The target is a bacterial rhodanese domain-containing protein.

Target sequence: MSKIKKVAVIGGTGLIGSKAVKLLQDAGHEAVVASSRNGINAYTGEGLAAALAGADAVIDVSNMMSFDKTVITDFFATSSSNLTIAEKAAGVRHHVVLSIVNADQLAANPYMAGKLAQEETVAASGQGYTIVRATQFHEFIETLAGAYAADGAVKVPDTDFQPIAADDVAAALVEAALGEPRNGTVDLAGPERGPFESFIRTYLDARGDARPVKADEAVDYFGAPVVAGSLVPGGDYIKGRITLTEWLKA

Starting minibinder: MRLKDLDEEKYRKAIELIAMYTMDQGYTIKEVGEEVQADPKLEKKFKELMMEHVGVDLDVEEMD

Modelled complex:
Amino acid sequence: MSKIKKVAVIGGTGLIGSKAVKLLQDAGHEAVVASSRNGINAYTGEGLAAALAGADAVIDVSNMMSFDKTVITDFFATSSSNLTIAEKAAGVRHHVVLSIVNADQLAANPYMAGKLAQEETVAASGQGYTIVRATQFHEFIETLAGAYAADGAVKVPDTDFQPIAADDVAAALVEAALGEPRNGTVDLAGPERGPFESFIRTYLDARGDARPVKADEAVDYFGAPVVAGSLVPGGDYIKGRITLTEWLKA
Amino acid sequence: MRLKDLDEEKYRKAIELIAMYTMDQGYTIKEVGEEVQADPKLEKKFKELMMEHVGVDLDVEEMD
């Protein structure tokens, strides 16, 4: 039997974090659930020393709600700095952080700029780390269909798309945390790559929504200019298992 | 004005604005409404952005 590990999950009550906690516990590992709800706050530093005591690894999936680019960037950079400092003091050897595929190419978007700052802070920290860049979640597709509604249709960027289930994201983060630091970035994407409009068509059909779906070269990705490959991995990646169609049926 | 009662153009602008700042990291539209309601500073900023970019005084209750 492999050694039982202790993993602190920062943002452990959120969508990805709760799934990661469950996977760790189901595999017989100890999961420390860290969130502002239980007095553990990576941005302020509150509770970090106690939460990280004896931990082998940290999974950071913490997030915050803001409509201010400066606040978003400060949150991600400060949280990552506080975490990596506290980790080194506690003897934690592996920092795993969730980011987004091609965030550096999409940094005209304010949230993507914040994620890039997070990655840069982690990479410069001197801590053993793995940055896992995921593609868009199946759970986000409803929001995308709403944001791209236009002229009685849904008009999306003329790009490839490779959506992934949150369950597959959590599984990849746990697998990374239980392994050795990559000291680099790895892409994570869903099992099917295809045109963005095809995934929106699949979603709308499942909801009984007859609106036409169109790809438009002039449509950006929430303020970021895009080309065909902007939303999918450019090279090797870890492949999720759950297709959009399977996810919609569950 | 409720989100669901907006005309198509205003609805699209509102959702686009929300998505721009919350990108695929786990906030549904309902959860955005809940977070905004729970924090007066966030609610003020959200309403300012909605008036500036969408032209509506958006109700944060029943956002989905």

All structures and outcomes here are model predictions, untested by experiment.

The first variant combines Y27V and H53R. The binder's loop residue Tyr27 rests against target Met64 and Met65, while His53 in helix 3 has no steady partner. The pair scores above the starting design and becomes the template, the design on which further substitutions are made. Neither new residue holds a contact, but binder Gln25 now packs against target Asn63, so the loop may settle differently.

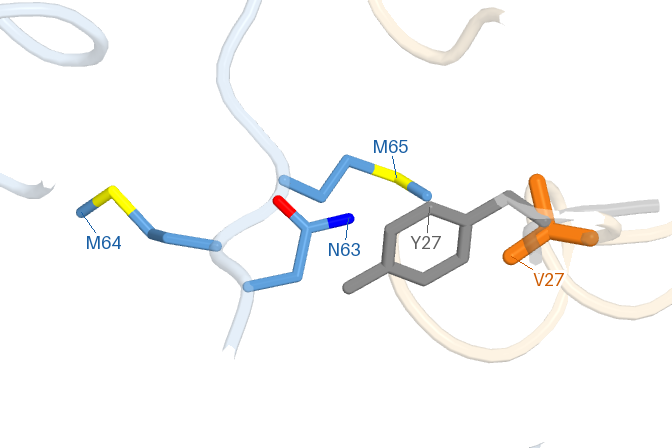
Y27V beside target Asn63, Met64 and Met65, with the old side chain gray, the new one orange and target residues blue. The close-ups each come from a single predicted structure, whose polar contacts are dashed; the discussion ignores those that don't recur across predictions.

I15A shortens a helix 1 side chain that covers target Gly146 and Ala147. It scores below the template. Ala15 reaches only Ala147, which suggests that these small target residues need a larger partner to fill the space above them.

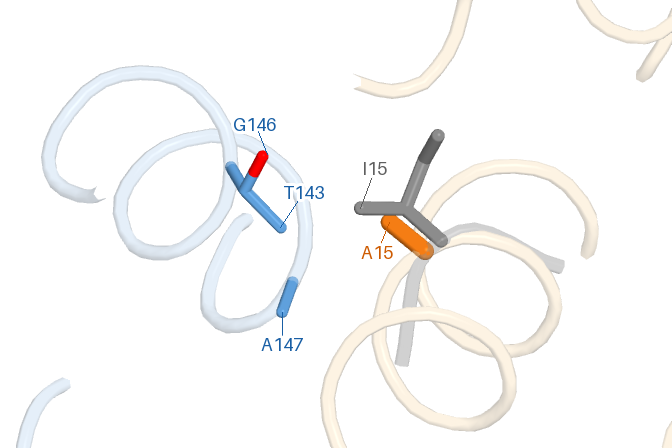
I15A opposite target Thr143, Gly146 and Ala147.

Next come L42E and F46Y in helix 3, where Leu42 touches target Met65 and Phe67, and Phe46 also meets Phe67. This variant scores far below the template and cannot be placed reliably on the target. Burying a charge or a hydroxyl against nonpolar side chains is probably costly, though either substitution could be responsible.

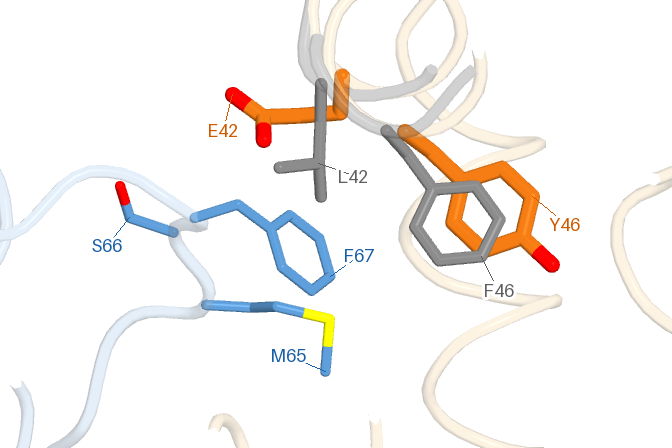
L42E and F46Y overlaid on the template's pose, near target Met65, Ser66 and Phe67.

I15L moves the branch point of the side chain lying over target Gly146 and Ala147. The result is about level with the template, so Ile15 stays. Leucine makes the same contacts, and its similar bulk apparently serves as well.

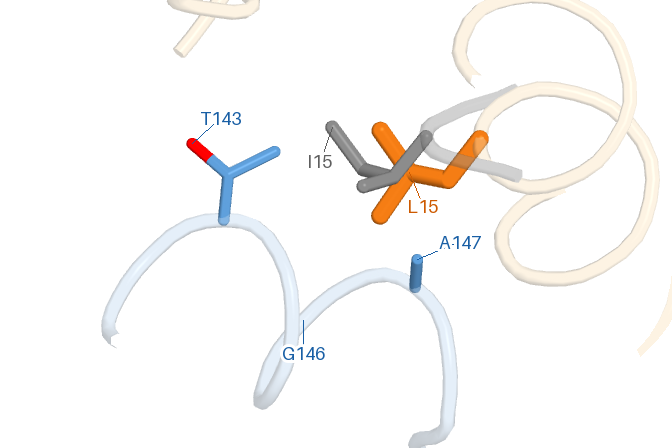
I15L facing target Thr143, Gly146 and Ala147.

I15L then appears with T22S and E35D. Ile15 covers target Gly146 and Ala147, while Thr22 (helix 1) and Glu35 (helix 2) both touch target Met65. Scoring above the template, this variant replaces it. The binder shifts: Leu15 adds target Thr143, Ser22 meets target Phe140, and Asp35 grazes target Arg37. Binder Leu17 and Ala19 pick up target Phe67 and Phe140 respectively, while binder Met20 loses its backbone hydrogen bond to target Asn109. Since I15L alone is neutral, one or both shortened side chains probably allow the new fit, perhaps with leucine's help.

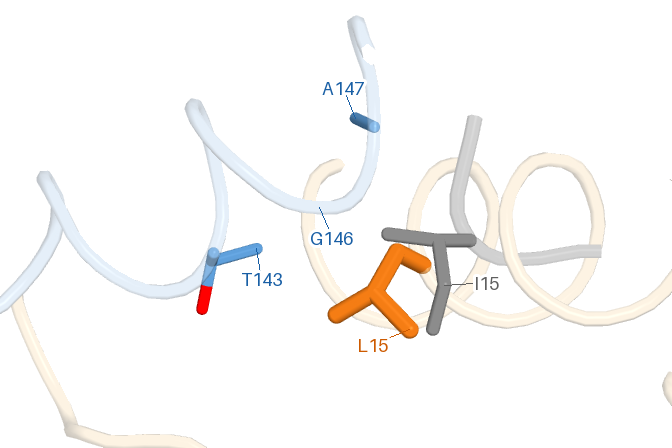
I15L alongside target Thr143, Gly146 and Ala147.

Another variant carries L17V, M23L and Q25V. In helix 1, Leu17 touches target Phe67, and Met23 sits among target Tyr111, Met112 and Phe222. Gln25, in the following loop, contacts target Asn63 and hydrogen-bonds to the backbone of target Val61. The trio scores far below the template, with no dependable binding pose. Valine cannot make glutamine's side-chain hydrogen bond, and leucine may fit poorly where flexible methionine does well, but the effects cannot be separated.

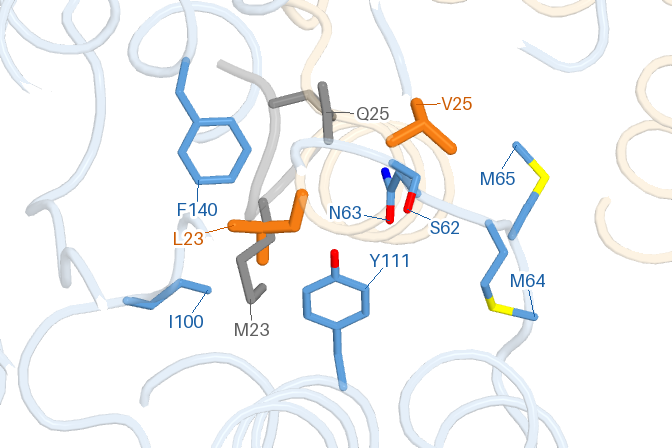
M23L and Q25V overlaid on the template's pose, near target Asn63, Met65, Tyr111 and Phe140.

E8H and R12S alter the start of helix 1. Glu8 touches target Ala149 and Ala150 and hydrogen-bonds to the backbone of Asp151 and Gly152, while Arg12 lies against target Ala147. Together they score far below the template, and the binder's placement becomes uncertain. They may remove an anchor for this end of the helix, even though Glu8 sits near the like charge of target Asp151.

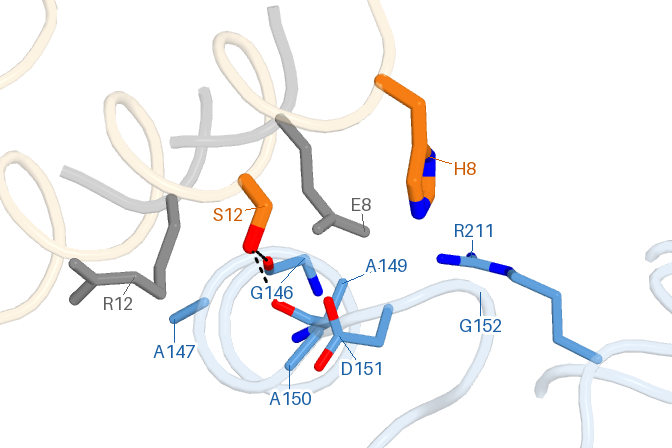
E8H and R12S near target Ala147, Ala149, Asp151 and Gly152.

V27Y restores the original loop residue where Val27 now touches target Leu15. It scores above the template and is carried forward. Tyr27 meets the same leucine, plausibly covering more of it. With the binder shifted, tyrosine has different neighbors than it had at the start, so a position can be worth revisiting.

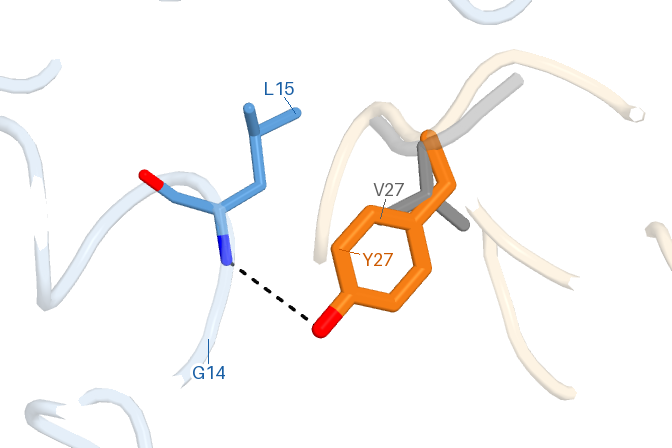
V27Y beside target Gly14 and Leu15.

L17Q puts an amide where binder Leu17 leans on target Phe67. The variant scores far below the template. Gln17 still reaches the ring, but binder Met20, Tyr21 and Ser22 lose target Tyr111, Met64 and Phe140 respectively. A polar group here seems to unsettle packing further along the helix.

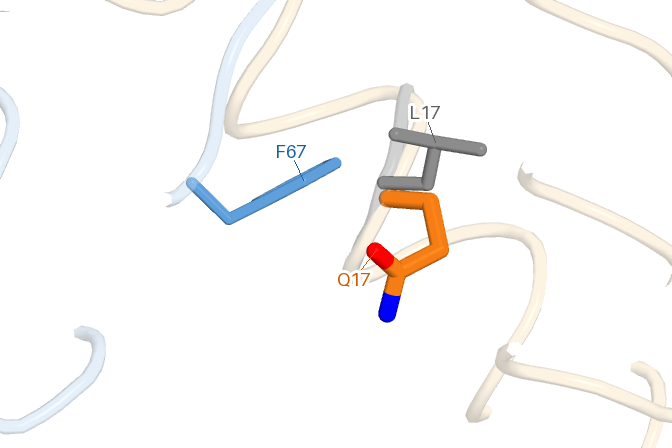
L17Q next to target Phe67.

Y11H and D64Y change helix 1's Tyr11, which lies on target Gly146, and the terminal Asp64, which brushes target Glu142. They score roughly even with the template and are not kept. His11 only skims Gly146 and Tyr64 finds no lasting partner, so a smaller ring at position 11 appears tolerable.

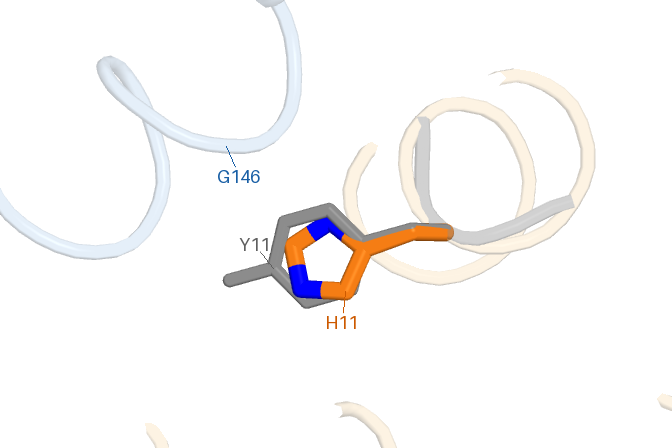
Y11H over target Gly146.

L15Q comes paired with R53H. Binder Leu15 spans target Thr143, Gly146 and Ala147, and binder Arg53 now lies against target Phe67. This combination scores far below the template. Gln15 loses Thr143, His53 loses Phe67, and binder Ile29 gives up its backbone hydrogen bond to target Glu142. Poorer packing at either substituted site could account for the drop.

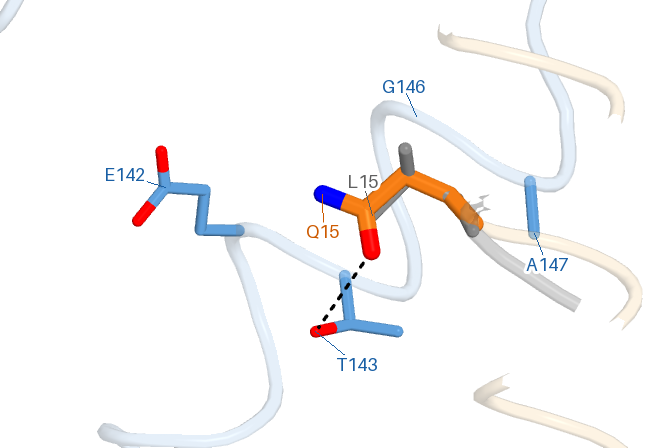
L15Q near target Glu142, Thr143, Gly146 and Ala147.

R12M replaces the helix 1 arginine resting on target Ala147. On its own it scores far below the template, leaving no trustworthy pose. Methionine offers a long nonpolar chain, so arginine's charged tip probably matters, although the contact with alanine does not explain why.

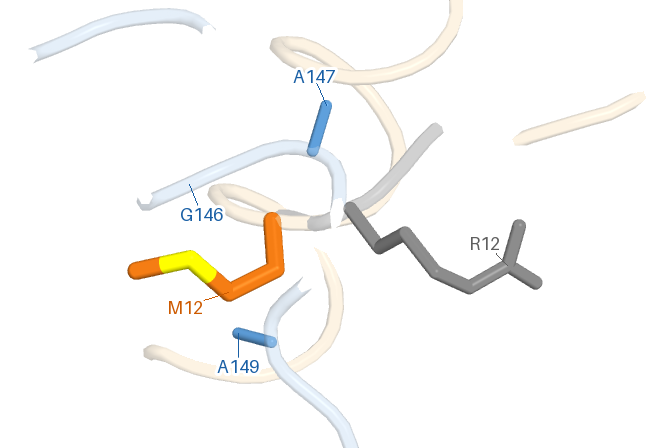
R12M beside target Gly146, Ala147 and Ala149.

In L15H with K41E, the outgoing leucine covers target Thr143, Gly146 and Ala147, while Lys41 in helix 3 has no regular contact. The variant scores above the template and takes its place. His15 keeps Gly146 and Ala147, and Glu41 remains unpartnered. Binder Tyr11, Glu16 and Lys45 gain target Ala149, Ala147 and Met65 respectively. A flat ring may suit the shallow surface at Gly146, though the charge reversal could also be the cause.

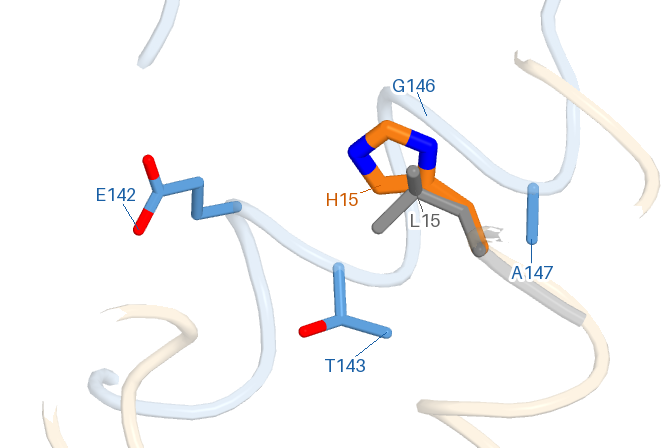
L15H near target Glu142, Thr143, Gly146 and Ala147.

Y21I swaps out a helix 1 tyrosine that lies along target Asn63, Met64 and Met65, with its backbone hydrogen-bonded to Asn63. The substitution scores below the template. Ile21 retains only Met65, presumably because it is too short to span this target loop.

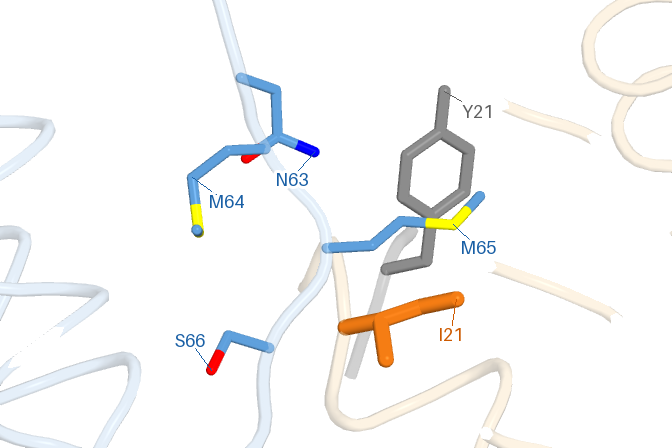
Y21I along target Asn63, Met64, Met65 and Ser66.

R12H and M20V both fall in helix 1, where Arg12 meets target Ala147 and Met20 reaches target Phe67, Pro110 and Tyr111. The pair scores far below the template. His12 hydrogen-bonds to the Ala147 backbone, but Val20 keeps only Phe67. Lost reach is a plausible cause, yet replacing Arg12 can be damaging by itself, as R12M shows.

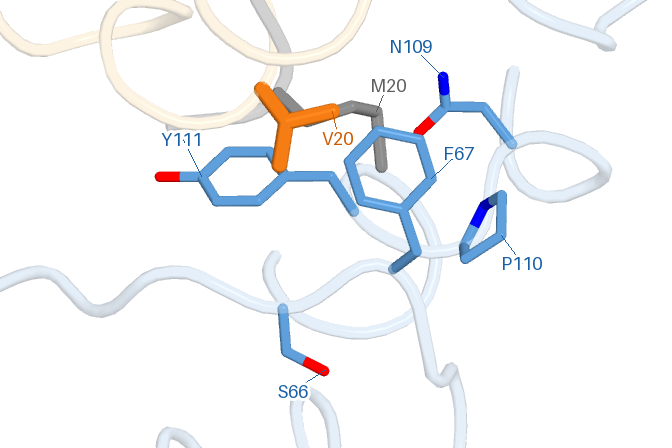
M20V among target Phe67, Pro110 and Tyr111.

G26F and R53V change the loop's Gly26, in glancing contact with target Leu15, Phe137, Glu139 and Phe140, and Arg53, which touches target Phe67. The variant scores far below the template, and no convincing pose emerges. There may be no room for a ring at position 26, or the turn may need glycine's flexibility. Val53 is also likely too short to reach Phe67.

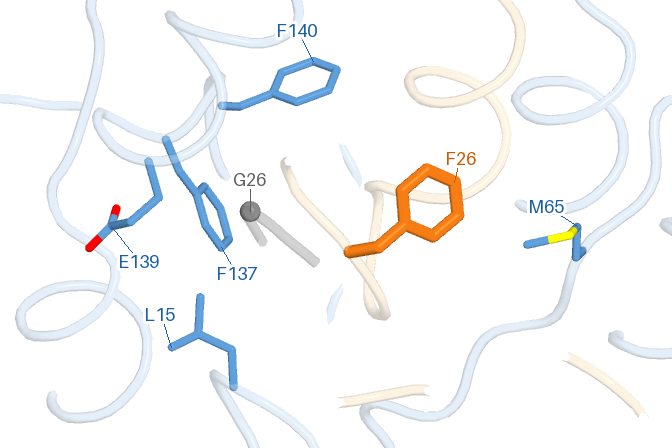
G26F overlaid on the template's pose, near target Leu15, Phe137, Glu139 and Phe140.

Y11N removes the binder ring lying over target Gly146 and Ala149. It scores below the template. Asn11 holds no steady contact, and given the earlier tolerance of histidine, a ring seems useful here.

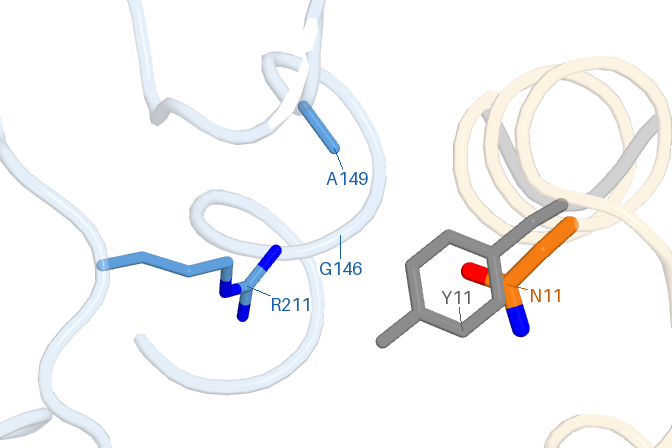
Y11N near target Gly146, Ala149 and Arg211.

The best design overall is the template produced by L15H and K41E. It scores far above the start, has a confidently predicted interface, and differs from the start by I15H, T22S, E35D, K41E and H53R.

Final sequence: MRLKDLDEEKYRKAHELIAMYSMDQGYTIKEVGEDVQADPELEKKFKELMMERVGVDLDVEEMD

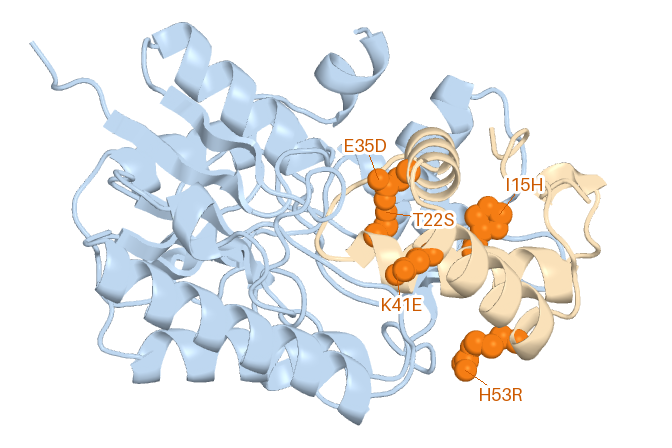
The final complex, with the target pale blue, the binder pale orange and side chains that differ from the start as orange spheres.

The predictions favor a binder whose first helix carries most of the interface. One end needs Glu8 hydrogen-bonding to the target backbone, arginine at 12, a ring at 11, and histidine or a bulky aliphatic residue at 15 over target Gly146 and Ala147. Further along, nonpolar Leu17, long and flexible Met20 and Met23, and aromatic Tyr21 cover the target's Met65, Phe67, Tyr111 and Phe222.

In the binder's loop, the favored arrangement has Asp24 in a salt bridge with target Lys115, Gln25 hydrogen-bonding to target Val61, glycine at 26, and Tyr27 on target Leu15. Short Ser22 and Asp35, favored as part of a group, meet target Phe140 and Arg37. Helix 3 adds nonpolar Leu42 and Phe46 on target Met65, and Arg53 on target Phe67.

The predictions argue against replacing binder Arg12, putting alanine at 15, removing the rings at 11 and 21, or making 17 polar. On the weaker evidence of combined substitutions, they also disfavor added polarity at 42 and 46, shorter side chains at 20, 23, 25 and 53, and bulk at 26.